Scientist: The target is the bacterial ribonuclease VapC: MIFIDSSAWIASFKKTGDEELKDFMRQAIVSGLAVTSPIIILELLQGCRSVGERDSLRTRLESLDTLPLTKDVWEQAYELGFSLRRKGLTIPTVDLIIAALAIEHKSLLLHHDEHYEMIAPHFPILQTKYFGLKQ

The starting minibinder is: NAYYYFEDYSDDEDELAEYLFSDFAKMKKELIKKIKKVVKDFKDGKLDKKELKKLMMIAYGTSDKQFEKAEKEGKFEEMVKELKKFAKKLEQ

The two are predicted to dock like this:
Amino acid sequence: MIFIDSSAWIASFKKTGDEELKDFMRQAIVSGLAVTSPIIILELLQGCRSVGERDSLRTRLESLDTLPLTKDVWEQAYELGFSLRRKGLTIPTVDLIIAALAIEHKSLLLHHDEHYEMIAPHFPILQTKYFGLKQ
Amino acid sequence: NAYYYFEDYSDDEDELAEYLFSDFAKMKKELIKKIKKVVKDFKDGKLDKKELKKLMMIAYGTSDKQFEKAEKEGKFEEMVKELKKFAKKLEQ
Repeated sequence: MIFIDSSAWIASFKKTGDEELKDFMRQAIVSGLAVTSPIIILELLQGCRSVGERDSLRTRLESLDTLPLTKDVWEQAYELGFSLRRKGLTIPTVDLIIAALAIEHKSLLLHHDEHYEMIAPHFPILQTKYFGLKQ
Repeated sequence: NAYYYFEDYSDDEDELAEYLFSDFAKMKKELIKKIKKVVKDFKDGKLDKKELKKLMMIAYGTSDKQFEKAEKEGKFEEMVKELKKFAKKLEQ
């Protein structure tokens, strides 16, 4: 499964966005591996400029399978937040939940946000693909 | 994250995700063609490892780290075999 973070969706929506990112996301959707979550849908719908745009985007995002917020996901998120804080890292709560979803559902986290690359060295079980760096 | 703005996006309110969710039949055919090319090139001794890595990520969610481990273990034939199976499923 390829779990697509809000940051990757947002970057892919830009007219001047990274064409490699856009092409990868299209392929992940077509392959049937692209997954989302209610939290990511919430973040994306907040940025919509009209009810028409919101409803259209919601329909497309809800066509994807979702990763459930299970008890084990919350327990993983609690561990991430506490452990990283003791290492001097302040990660936004939403990013902790998203990382926990990726870990517990053994999904590749596709993203455009440096916070996940700050988490990954401390939690090697988290698998990431970062489109913020040109290689 | 709540501070992401759609300021640099299309003025067409229905266009926001259309590009990503359009032309599935065309994109599916293109993906199958890429997989078949990698399978053929492997049989011809011409394996494109960069393309193999990309396709393993798209088909199985294989990270760069997981691919590098499989590469060091010489598991190219296994990966190509898995892509061939994936292409057959995608054709259904």

Colleague: Every structure and outcome here comes from prediction, with nothing measured in an assay.

Scientist: What happens with F6->Y/D12->K/L16->P in the binder?

Colleague: The calculation favors it, and it becomes the working design. All three sit in the binder's long opening loop. Y6 keeps target G47 but leaves F13 and C48, P16 keeps target F13 but leaves E53, and K12 has no stable partner. Binder Y9 gains a hydrogen bond to target E53. Proline may stiffen the loop, though no mutation can be credited alone.

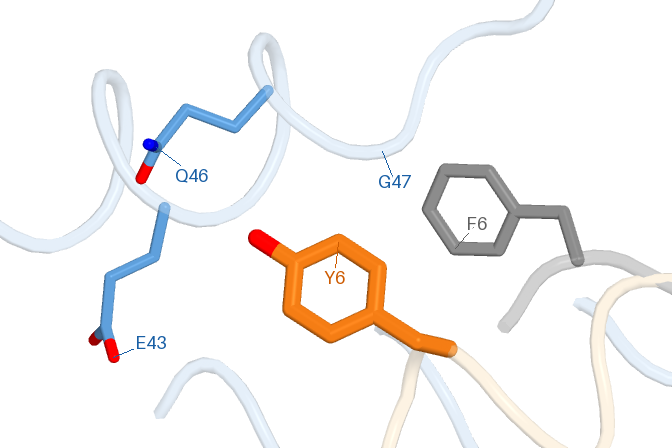
F6->Y near target E43, Q46 and G47, with the old side chain gray, the new one orange and target residues blue. In every panel, a dashed line is a polar contact in that particular model; a bond that most other predictions lack is treated as absent in the text.

Scientist: And D14->M/E15->I/M57->Y?

Colleague: This is strongly disfavored, with no reliable placement of the binder. Loop residue E15 had hydrogen-bonded to target S56, which isoleucine's side chain cannot do. M57, in the second helix, lay against target F24, L108 and K129, where a rigid ring may fit poorly.

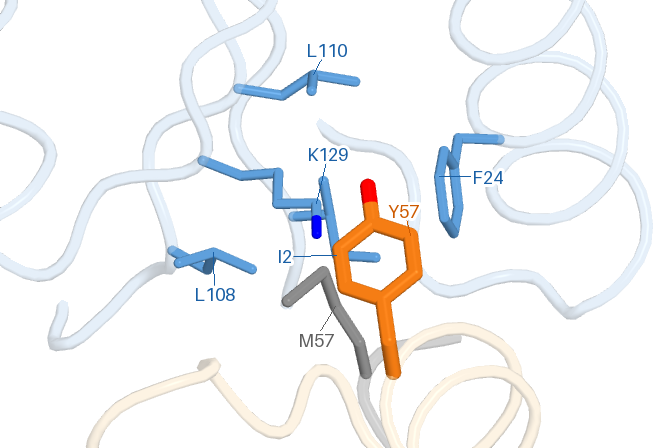
M57->Y with target F24, L108 and K129.

Scientist: How does Y6->L/F24->L/G61->N fare?

Colleague: The calculation disfavors it heavily. Yet L6 adds contacts with target F13 and C48, L24 in the first helix still meets target I29 and V30, and loop residue N61 bonds to the target's M1 backbone. Binder Y9 loses target R49 and E53, but the contacts don't readily explain so large a drop.

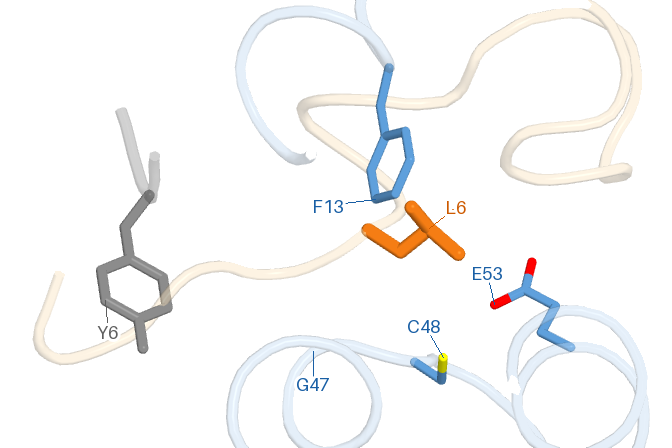
Y6->L with target F13, G47 and C48.

Scientist: What about F24->Y/Q66->F?

Colleague: That candidate is sharply disfavored. Binder Y24 gains a hydrogen bond to the target's V30 backbone but gives up I29. In the third helix, F66 rests against target Q127 as glutamine did. An aromatic ring may suit that polar neighbor less well, though either mutation could be responsible.

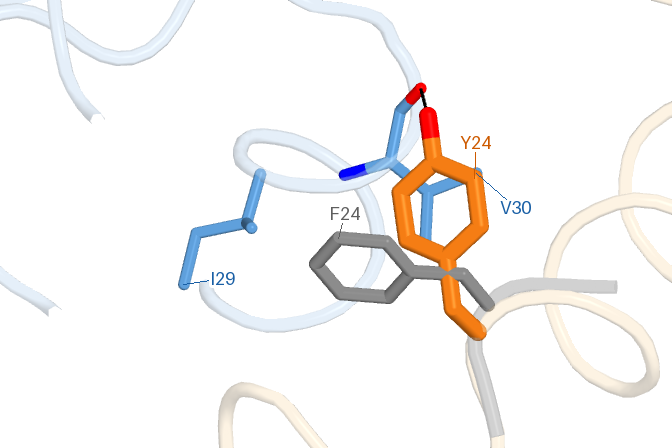
F24->Y beside target I29 and V30.

Scientist: What does K28->A/S63->G do?

Colleague: It is disfavored by a wide margin. Position 28 only grazes target V30 either way. Glycine at loop position 63 removes serine's hydrogen bond to target Q127, and binder D64 and Q66 lose target K129 and Q127 respectively. I infer that serine helps hold this polar patch together.

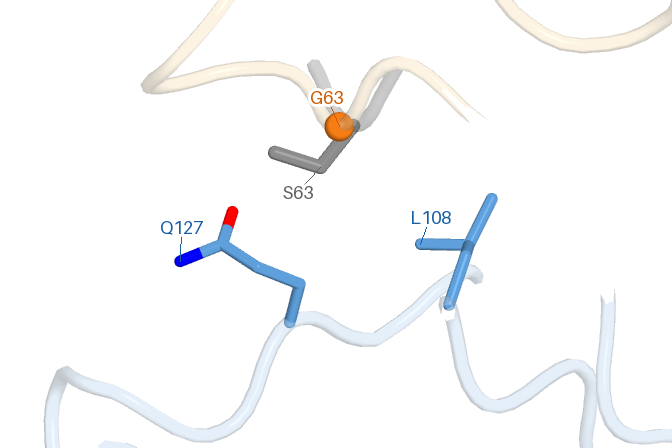
S63->G near target L108 and Q127.

Scientist: And M27->Q/K34->L in the first helix?

Colleague: The calculation is essentially indifferent, so the working design stays. Q27 lies against target R26 and V30 as methionine did, suggesting that a long polar side chain serves too. Position 34 remains at the fringe of target Q27.

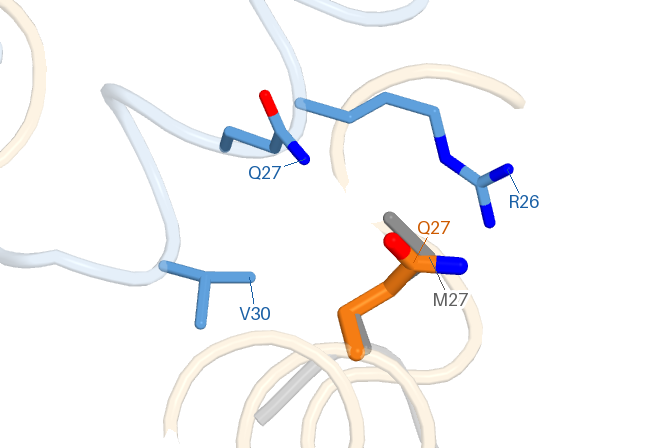
M27->Q with target R26, Q27 and V30.

Scientist: How about Y5->S/M57->H?

Colleague: This pair is strongly disfavored. Loop position 5 loses a faint contact with target G47. H57 retains target F24 and K129 but loses L108. Since the tyrosine candidate also suffered, this site may prefer methionine's flexible, nonpolar chain to a ring.

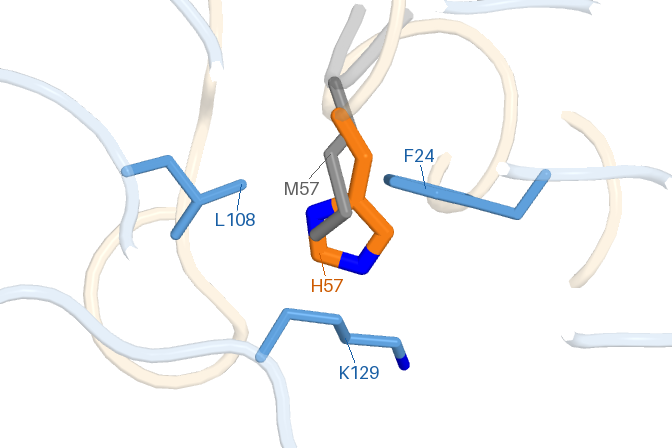
M57->H with target F24, L108 and K129.

Scientist: What comes of N1->S/A17->G?

Colleague: It is favored by the calculation and becomes the working design. The previously unattached first residue now hydrogen-bonds through its backbone to target D5, D95, D113 and Y116, while binder A2 bonds to target E43. That acidic cluster plausibly welcomes the positively charged amino terminus. G17 largely withdraws from target F13 and may let the loop rearrange, so credit is unresolved.

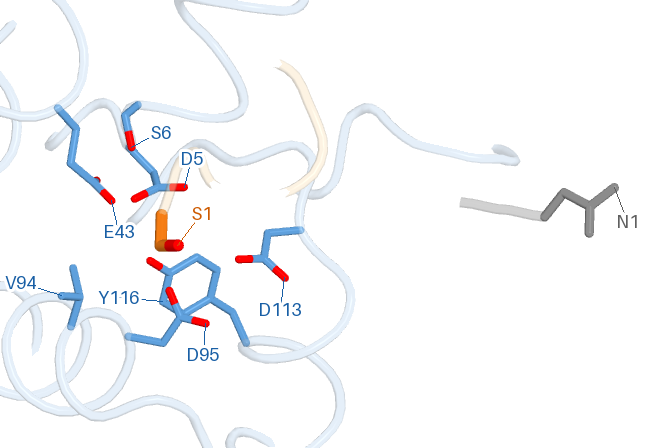
N1->S among target D5, E43, D95, D113 and Y116.

Scientist: And A2->N/M27->Q?

Colleague: The candidate is neither favored nor disfavored, and is not kept. N2 loses alanine's backbone bond to target E43, and binder S1 loses target D5 and Y116, apparently at little cost. Binder Q27 again preserves methionine's contacts.

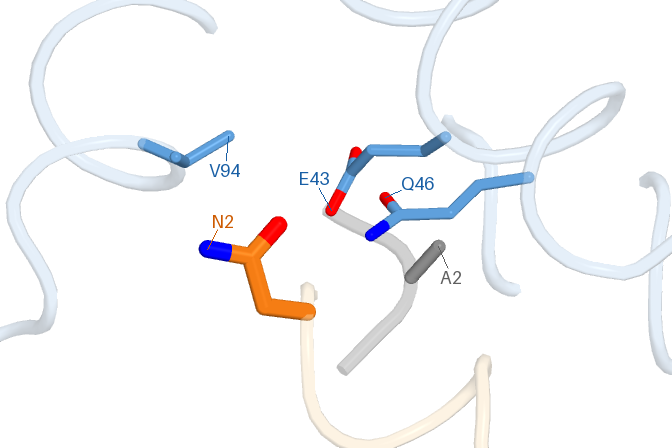
A2->N near target E43, Q46 and V94.

Scientist: What about Y5->A/G17->R/G61->E?

Colleague: The calculation strongly disfavors it and finds no dependable binding arrangement. Alanine removes a ring that lay against target I10. Both loop glycines become large and charged, position 17 near target F13 and R60, and position 61 near target I2 and L108. Crowding is possible, but unconfirmed.

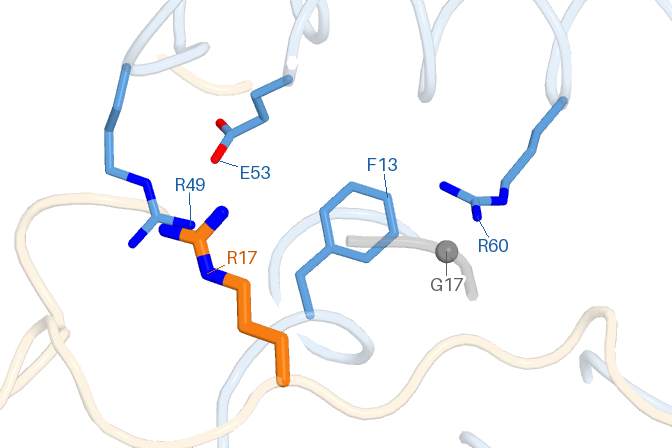
G17->R with target F13, R49, E53 and R60.

Scientist: How does L20->N/K28->M/Y60->H do?

Colleague: It is heavily disfavored, leaving the binder's position uncertain. Loop residue L20 had nestled among target W9, K22, M25 and R26, a largely nonpolar contact that asparagine would probably serve poorly. The helical positions had less to lose: K28 touched target V30, and Y60 skimmed target M1 and L33.

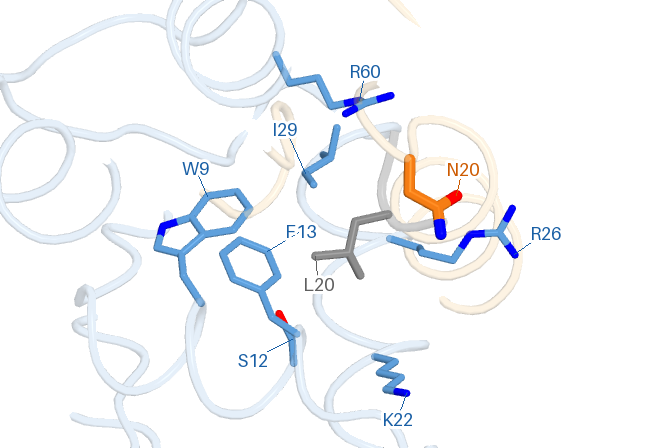
L20->N with target W9, F13, K22 and R26.

Scientist: And S1->N/K12->N/I58->V?

Colleague: This one is disfavored. N1 bonds only to target D95. In the working design, K12 now forms a salt bridge with target E53 and a bond to the G47 backbone, and asparagine loses both. V58, in the second helix, keeps isoleucine's partners, so the loop losses seem the likelier cause.

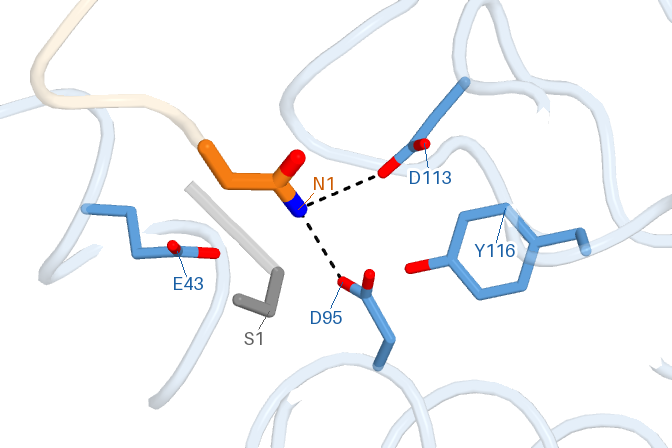
S1->N with target E43, D95, D113 and Y116.

Scientist: What happens with E13->D/F21->L/F24->N?

Colleague: The calculation disfavors it severely. D13 keeps its salt bridge to target K22. Loop residue L21, however, retains only target R60, losing W9, I29 and L64, and binder N24 scarcely reaches target V30. Thinner coverage of this hydrophobic surface is a plausible explanation.

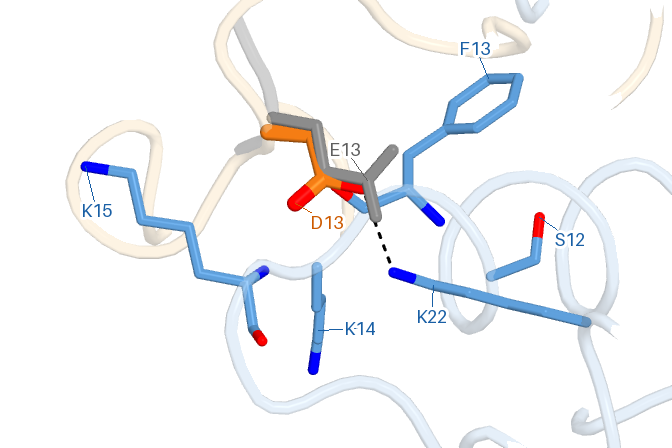
E13->D beside target F13, K15 and K22.

Scientist: And E15->D/S63->P/F86->N?

Colleague: It is disfavored, and by a lot. The shorter D15 still pairs with target R60 but misses S56. P63 cannot make serine's bond to target Q127. In the fourth helix, N86 gives up most of phenylalanine's contact with target S31 and L33. Any of these losses could matter.

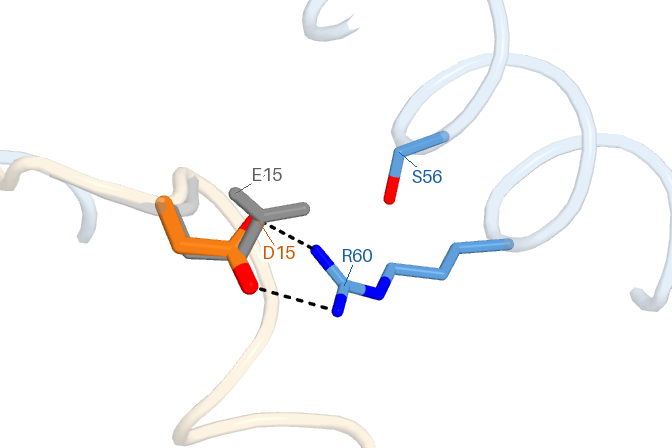
E15->D with target S56 and R60.

Scientist: What about K12->M/I58->Y?

Colleague: The calculation disfavors it. Uncharged M12 abandons target G47, R49 and E53 for F13 and K14. Y58 keeps target F24, Q27 and S31 and adds a hydrogen bond to D23. As with asparagine at position 12, losing lysine's salt bridge may be the cost.

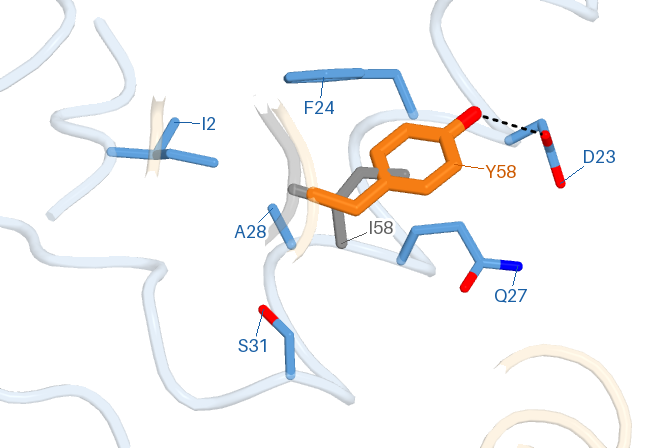
I58->Y with target D23, F24, Q27 and S31.

Scientist: How does D11->L/G17->K/A59->S turn out?

Colleague: It is strongly disfavored, and the binder shifts. L11 loses the hydrogen bonds that aspartate and its backbone made to target K15 and T16. K17 takes up the site at target G47 and E53 that binder K12 had used, suggesting that the loop slips out of register. S59 stays marginal to target L33.

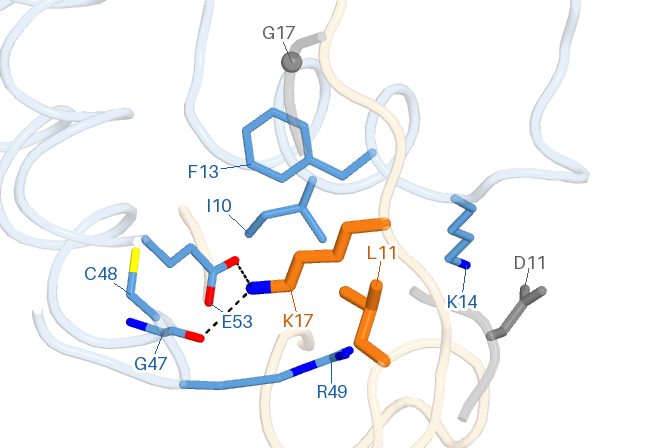
D11->L and G17->K with target K14, G47, R49 and E53.

Scientist: And Y4->Q/D14->Q?

Colleague: The calculation has no real preference, so neither is carried forward. Loop position 4 has no lasting target contact with either residue. Q14 gains a backbone bond to target R49, without evident benefit.

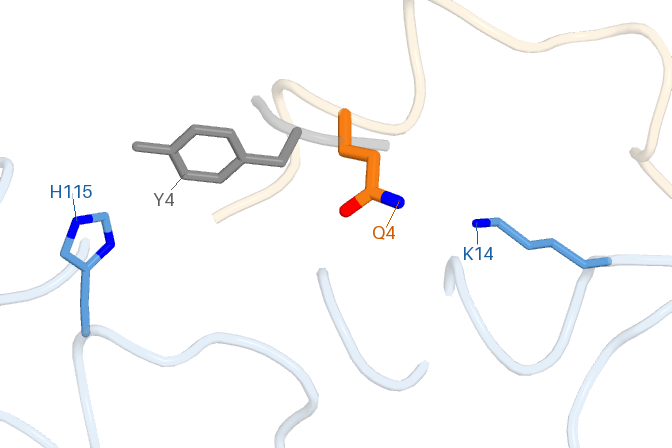
Y4->Q near target K14 and H115.

Scientist: What does G17->D/D23->E/I58->S give?

Colleague: A heavily disfavored candidate, with no trustworthy docked structure. Binder D23 had a salt bridge to target R26, and serine removes the nonpolar bulk that I58 set against target F24. Charged replacements for G17 have each accompanied a large drop, hinting that the loop needs a small residue there, though none was tested alone.

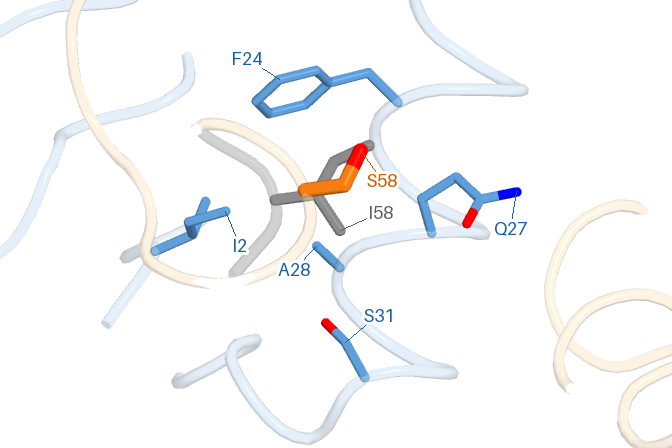
I58->S with target F24, Q27 and S31.

Scientist: And E7->P/Y9->F/F24->Q?

Colleague: This is favored by the calculation and becomes the working design. P7 makes no steady contact but may restrain the loop, and F9 lies against target R49 as tyrosine did. Binder Q24 keeps target V30 and loses I29, so a ring is not essential there. Binder A2 gains target I10, and L20 gains target S12 and F13, perhaps reflecting a better-seated loop.

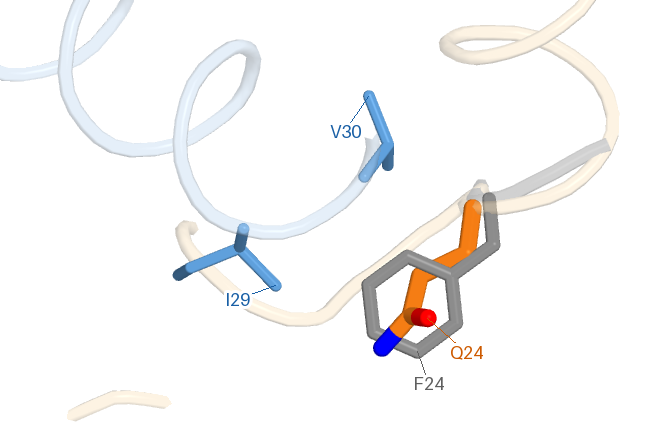
F24->Q beside target I29 and V30.

Scientist: Which design is best overall?

Colleague: That one, which the calculation strongly favors over the start, with a confidently predicted interface. It carries N1->S/F6->Y/E7->P/Y9->F/D12->K/L16->P/A17->G/F24->Q.

Its sequence is: SAYYYYPDFSDKEDEPGEYLFSDQAKMKKELIKKIKKVVKDFKDGKLDKKELKKLMMIAYGTSDKQFEKAEKEGKFEEMVKELKKFAKKLEQ

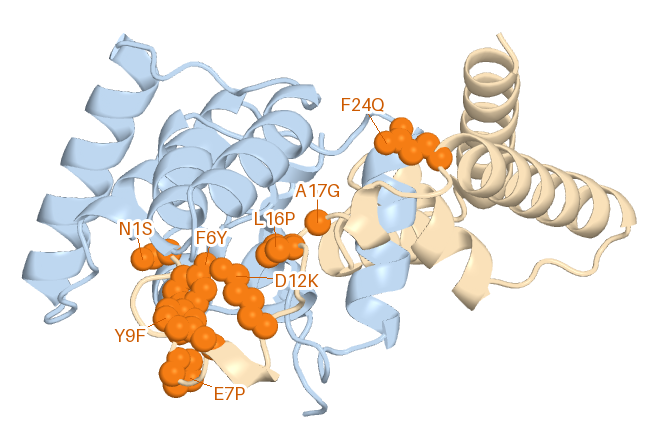
The whole final complex, with the target pale blue, the binder pale orange and side chains that differ from the start as orange spheres.

Scientist: So what does this target want from a binder?

Colleague: With the caution that mutations came in groups, the predictions favor a long loop anchored by polar contacts. Binder S1 enters the acidic cluster around target D5 and D95, and D11 bonds to target K15 and T16. Binder K12, E13 and E15 offer opposite charges to target E53, K22 and R60, respectively. The loop also carries P16, flexible G17, and hydrophobic L20 and F21 over the surface around target W9.

Beyond the loop, they favor nonpolar M57 and I58 against target F24, a small hydrogen-bonding S63 at target Q127, and aromatic F86 by target S31 and L33. Binder positions 24 and 27 accept glutamine.

They weigh against large or charged residues at binder positions 17 and 61, rings at 57, removing the charge at 12 or the hydroxyl at 63, and trimming the hydrophobic side chains at 20 and 21.